The target is acyl carrier protein from Burkholderia.

Target sequence: MSESLQFKEPIRKRLAELLKDREIGDDDDFFDLGASSLSIVELQVKIEEDLGVTVPTAKLMLAPTLAGWTGLYRAAAVAATAVEK

Starting nanobody, numbered sequentially along the chain: EVQLLESGGGEVQPGGSLRLSCAASGFTLSSQWASWYRQAPGKQREWVSTINTSGETAYAESVKGRFTISRDNAKNTLYLQMSSLRAEDTAVYYCATREVFEVGGGILFLDRYWGQGTLVTVKP

This is the structural model for those sequences.
């Protein structure tokens, strides 16, 4: 399984639920797609439950796109695996 | 009166460079998160880069290594240095700013304030 697909698709699914299945490009800003600050935080909670990994909210908001969050969660997952060992 | 005014756009050959400027007035640019966006004809506006109040930066994957966001606090101006330009970088580039607050252990982003845009054309 592609690393990008492993993190990207759970994030895309939650985004689609939030934004009512709008077409979501990799670099589309979530606020341009209709998200609010509160809905973005709700999204974060659900994604972190799905993935079992956390990223600070401030970092997520720096790059508020599907590609940005995919990269951040992938990096956090790698770091978490290293610590567990 | 809050204003954002972009400049520096123009026509360039592939592989060329441009520096875009966004002059802010009516507020202190460094007290807000600042971003560049772009919109090609017929496409959704897309995020390009952000610099936050502490100077941390992030970039869209399509521009990493080629574009650099920066800020000159003395001139109250945001910059985007673009290099290794490609035809797909052709777009109207917008700067945007927003206030960010910590509230109840969370983060609240206000609505973005937008400039008018500056056109960048990279010849095919």
């Amino acid at each position: 399984m592609s690393e990008s697909l492993q993190f990207k698709e759970p994030i895309r699914k939650r985004l689609a639920e939030l934004l009512k299945d709008r077409e979501i490009g990799d670099d589309d800003d979530f606020f341009d797609l209709g998200a609010s600050s509160l809905s973005i935080v709700e999204l974060q909670v659900k994604i972190e439950e799905d993935l079992g990994v956390t990223v600070p909210t401030a970092k997520l908001m720096l790059a508020p796109t599907l590609a940005g969050w995919t990269g951040l969660y992938r990096a956090a997952a790698v770091a978490a695996t290293a610590v567990e060992k | 009166e809050v204003q954002l005014l972009e400049s520096g756009g123009g026509e360039v050959q592939p592989g060329g460079s441009l520096r875009l400027s966004c002059a802010a007035s009516g507020f202190t640019l460094s007290s807000q998160w600042a971003s560049w966006y772009r919109q090609a004809p017929g496409k959704q506006r897309e995020w390009v880069s952000t610099i936050n109040t502490s100077g941390e930066t992030a970039y869209a994957e399509s521009v990493k290594g080629r574009f650099t966001i920066s800020r000159d606090n003395a001139k109250n101006t945001l910059y985007l240095q673009m290099s290794s330009l490609r035809a797909e970088d052709t777009a109207v580039y917008y700067c945007a700013t927003r206030e960010v607050f910590e509230v109840g252990g969370g983060i609240l982003f206000l609505d973005r304030y937008w400039g008018q845009g500056t056109l960048v054309t990279v010849k095919p």

All structures and binding effects described here are predicted by computation, and none was measured in an experiment.

## Round 1: position 107

What happens when the binder's CDR3 loop takes the mutation I to L at position 107? Predicted binding improves, and this variant becomes the parent, the design on which further mutations are made. I107 lies against target T57, whereas L107 meets target A58, and binder F109 loses its contact with target F31. Leucine is the same size but branches farther from the backbone, which may suit this helical surface better.

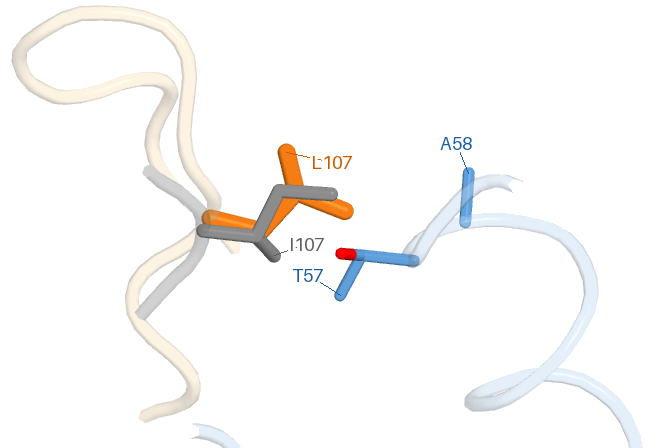
I to L at position 107 beside target T57 and A58, with the old side chain gray, the new one orange and target residues blue. Here and below, any dashes link polar atoms that lie close in one sampled model; a bond that most other predictions lack is treated as absent in the text.

## Round 2: position 98

How does R to M at position 98, also in CDR3, fare? It scores far below the parent. R98 rests against the ring of target F31, and with methionine there the complex cannot be modelled reliably. Methionine is long and flexible too, so arginine's charged tip may be what is missing.

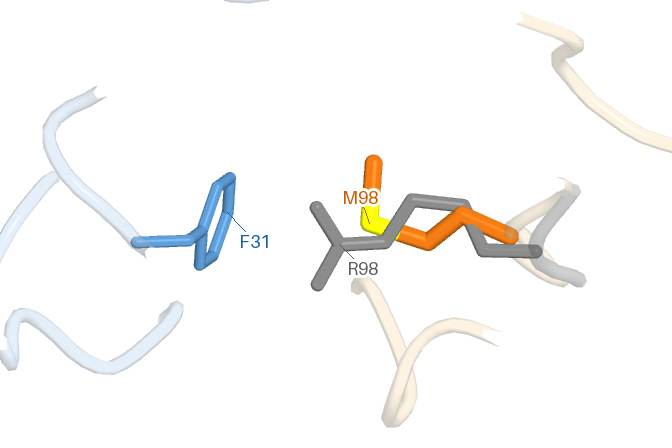
R to M at position 98, with target F31.

## Round 3: position 54

Does S to D at position 54, in CDR2, make a difference? It scores above the parent, so D54 is carried forward with L107. Neither serine nor aspartate makes a lasting contact with the target, which leaves the gain unexplained.

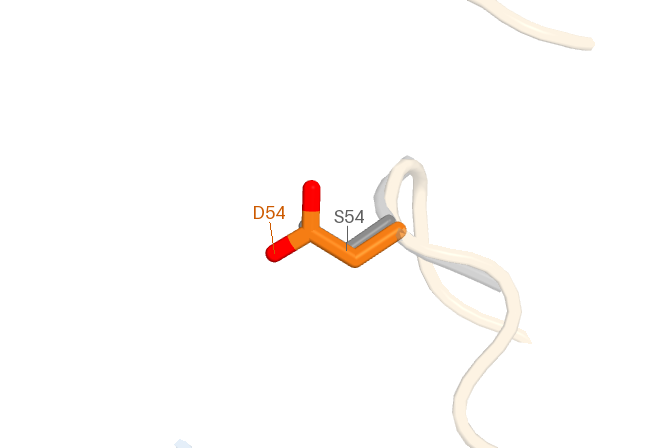
S to D at position 54, with no target residue near enough to draw.

## Round 4: position 98

With D54 in place, what does R to M at position 98 do? Predicted binding is again greatly reduced. This time methionine is seen against target F31, as arginine was, while binder E46 loses contact with target D27. Simply touching F31 is apparently not enough.

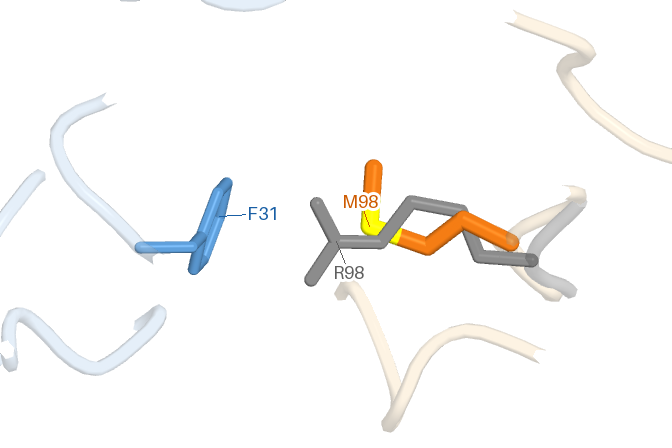
R to M at position 98, shown beside target F31.

## Round 5: position 98

What about an aromatic ring, with R to Y at position 98? The variant falls far below the parent. Tyrosine could in principle stack on target F31, but it gives up arginine's contact there and finds no stable replacement. Its rigid ring may be unable to follow the path of the flexible arginine.

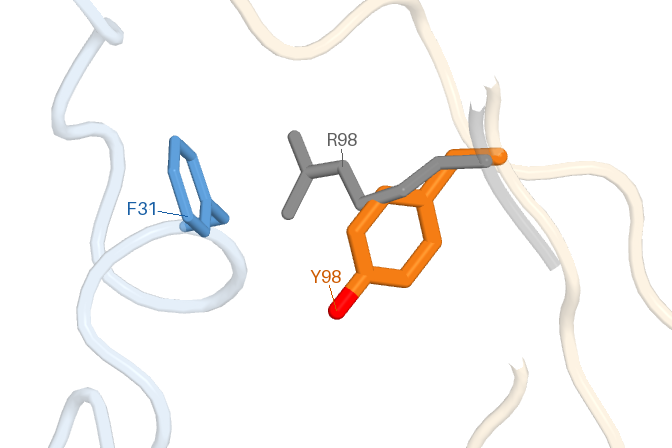
R to Y at position 98, with target F31.

## Round 6: position 109

What follows from F to V at position 109, in CDR3? Predicted binding is sharply reduced. In the parent, F109 lies against target M61 and makes a backbone hydrogen bond to target S37, but the valine variant has no dependable placement on the target. Valine is probably too short to fill the ring's space.

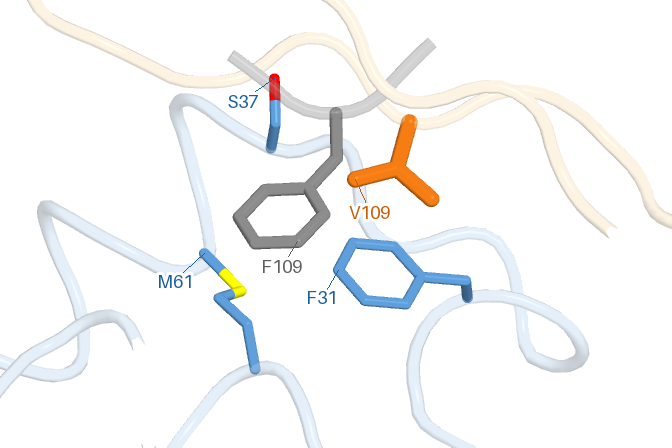
F to V at position 109, with target F31, S37 and M61.

## Round 7: position 98

How does R to K at position 98, which keeps the positive charge, compare? It scores far below the parent. Lysine leaves target F31 and only grazes target P64, while binder R112 picks up a contact with F31. Charge alone seems insufficient, which suggests that arginine's reach and flat guanidinium group matter too.

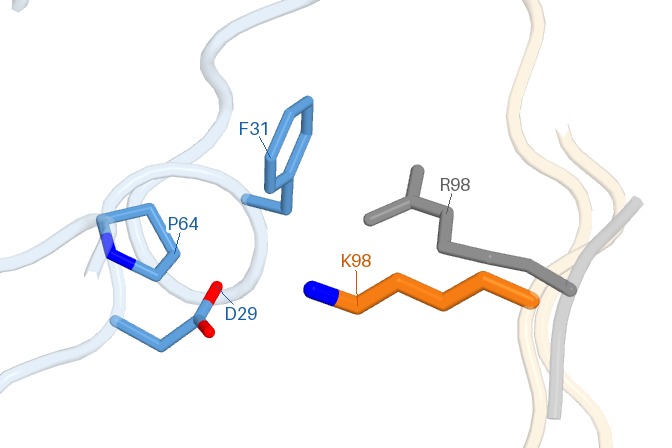
R to K at position 98, with target D29, F31 and P64.

## Round 8: position 109

What is the effect of F to P at position 109? Predicted binding is reduced. Proline keeps the backbone hydrogen bond to target S37 and the contact with M61, and it also sits against F31 and S37. These contacts do not explain the loss, though a small ring may cover the patch less fully than an aromatic one.

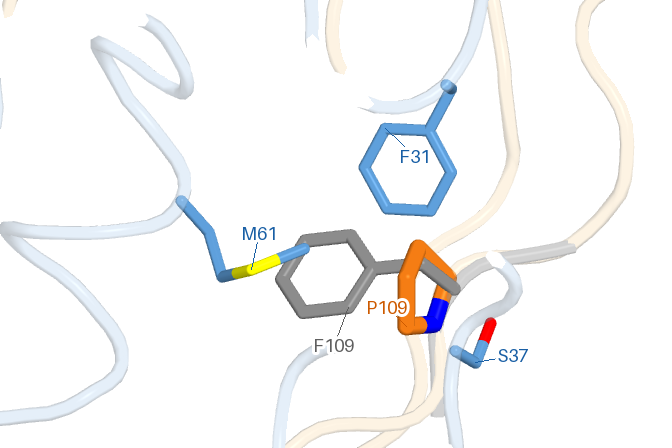
F to P at position 109, with target F31, S37 and M61.

## Round 9: position 58

In the binder's CDR2, what comes of A to I at position 58? The design scores far below the parent. The binder's alanine nestles against target L62, whereas isoleucine yields no trustworthy model of the complex. A likely reason is that the space beside L62 admits a methyl group but not a larger, branched chain.

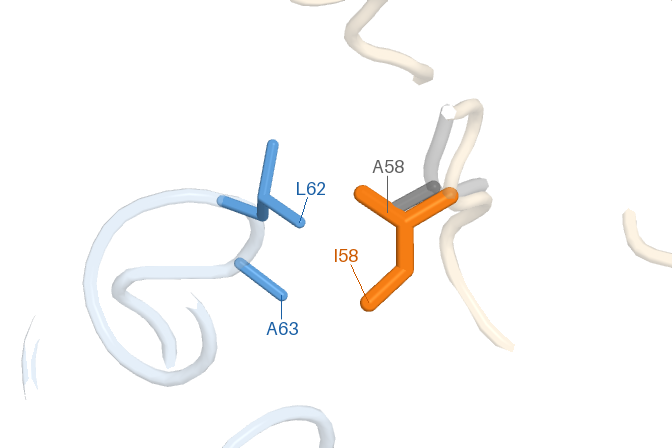
A to I at binder position 58, with target L62 and A63.

## Round 10: position 112

How does the design respond to R to L at position 112, in CDR3? Its predicted binding is greatly reduced. R112 forms salt bridges with target D29 and D32, and with leucine the binding arrangement becomes uncertain. A hydrocarbon side chain cannot pair with either carboxylate, which probably accounts for the drop.

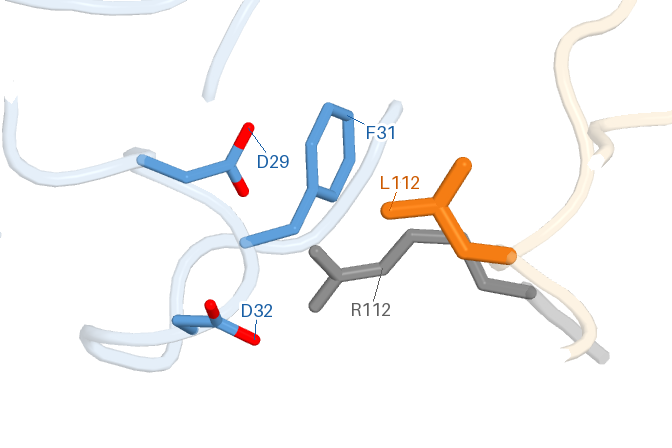
R to L at position 112, with target D29, F31 and D32.

## Round 11: position 33

What does W to L at position 33 do in CDR1? It leaves the variant far below the parent. W33 spreads across target A58, M61 and L62, while the leucine variant cannot be placed with confidence. Both residues are hydrophobic, so this patch seems to need the breadth of the indole ring.

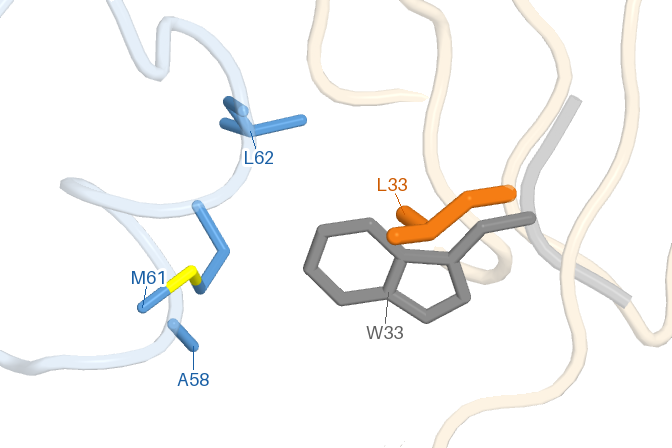
W to L at position 33, with target A58, M61 and L62.

## Round 12: position 98

What about a small polar residue, with R to S at position 98? Predicted binding is heavily reduced. Where the parent holds arginine against target F31, serine gives no reliable complex. It lacks both length and charge, so the result fits the idea that this site needs the whole arginine side chain.

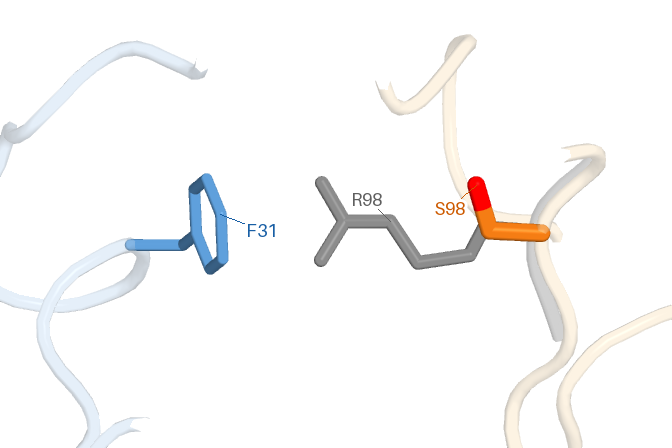
R to S at position 98, with target F31.

## Round 13: position 106

Where does G to I at position 106, in CDR3, leave the design? It scores above the parent, and I106 joins D54 and L107 in the new parent. Glycine has no lasting target contact, whereas isoleucine brushes target V41, and binder L107 now reaches target T57 as well. The gain may come from this small hydrophobic addition or from a stiffer loop that positions L107 better.

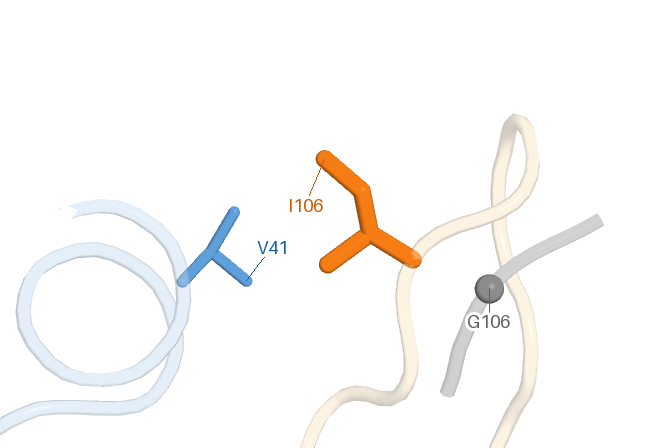
G to I at position 106, with target V41.

## Round 14: position 109

How does F to T at position 109 turn out? Predicted binding is greatly reduced. In this parent, F109 touches both target F31 and M61. Threonine keeps M61 and the backbone hydrogen bond to target S37, and leans on S37 too, but it loses F31. Although binder L107 gains a contact with M61, that apparently cannot make up for the missing aromatic ring.

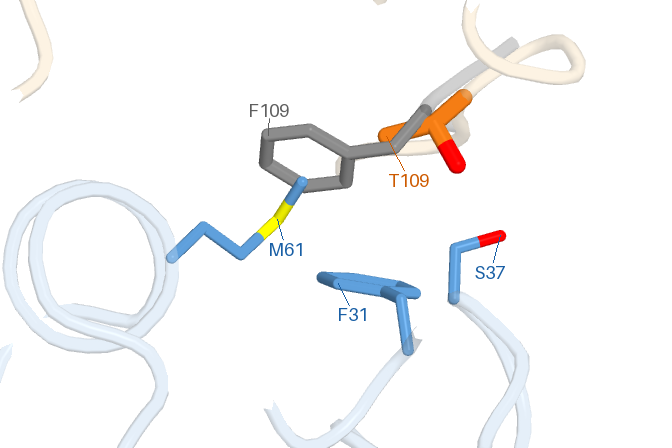
F to T at position 109, with target F31, S37 and M61.

## Round 15: position 56

Does E to S at position 56, in CDR2, change anything? The variant scores below the parent. Both residues only skim target L62, so the contacts offer no explanation. One possibility is that glutamate has a longer-range attraction to target K59.

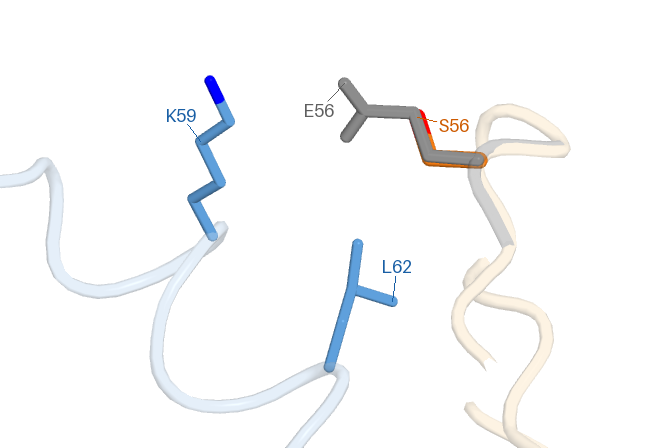
E to S at position 56, with target K59 and L62.

## Round 16: position 52

What results from N to R at position 52, also in CDR2? Predicted binding is sharply reduced. N52 sits against target L62, and with arginine no convincing bound arrangement emerges. A long, charged side chain may crowd this hydrophobic spot.

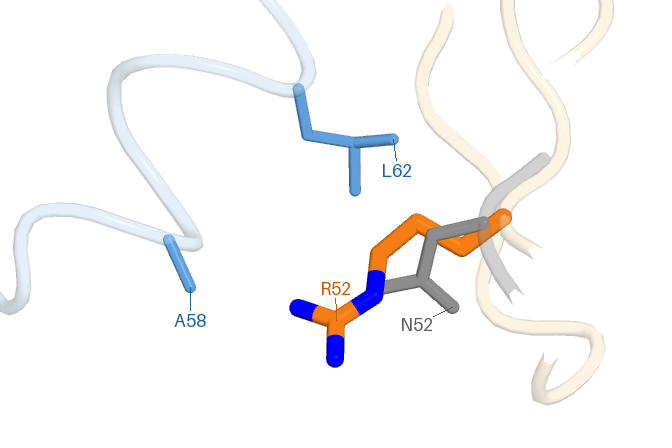
N to R at position 52, with target A58 and L62.

## What this target wants

The best design of the series comes from round 13 and scores far above the start, with a confidently predicted interface. It combines S to D at position 54, G to I at position 106 and I to L at position 107.

Final sequence: EVQLLESGGGEVQPGGSLRLSCAASGFTLSSQWASWYRQAPGKQREWVSTINTDGETAYAESVKGRFTISRDNAKNTLYLQMSSLRAEDTAVYYCATREVFEVGGILLFLDRYWGQGTLVTVKP

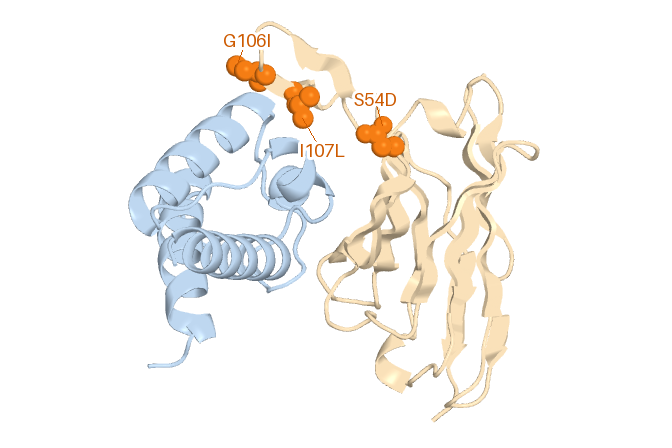
The whole final complex, with the target pale blue, the binder pale orange and the side chains that differ from the start as orange spheres.

The predictions favor arginines facing the target's acidic stretch. Binder R112 pairs with target D29 and D32, and binder R98 lies on the neighboring F31. The binder's framework adds contacts that no mutation tests: R45 pairs with target D32, Y37 hydrogen-bonds to target D29, and W47 makes a backbone hydrogen bond with target D27 while covering A63, P64 and T65.

On the hydrophobic surface, they favor broad aromatic rings, with binder W33 over target A58, M61 and L62, and binder F109 against target F31 and M61, its backbone bonded to S37. Around target L62, the binder's compact T50, N52 and A58 complete the fit. At the edges of the interface, the models prefer hydrophobic I106 and L107 and acidic D54 and E56 in the binder, although direct contacts do not explain the acidic pair.

For predicted binding, the things to avoid are shrinking the binder's W33 or F109, putting bulky residues at its positions 52 or 58, removing the charge of R112, and replacing R98, even with lysine.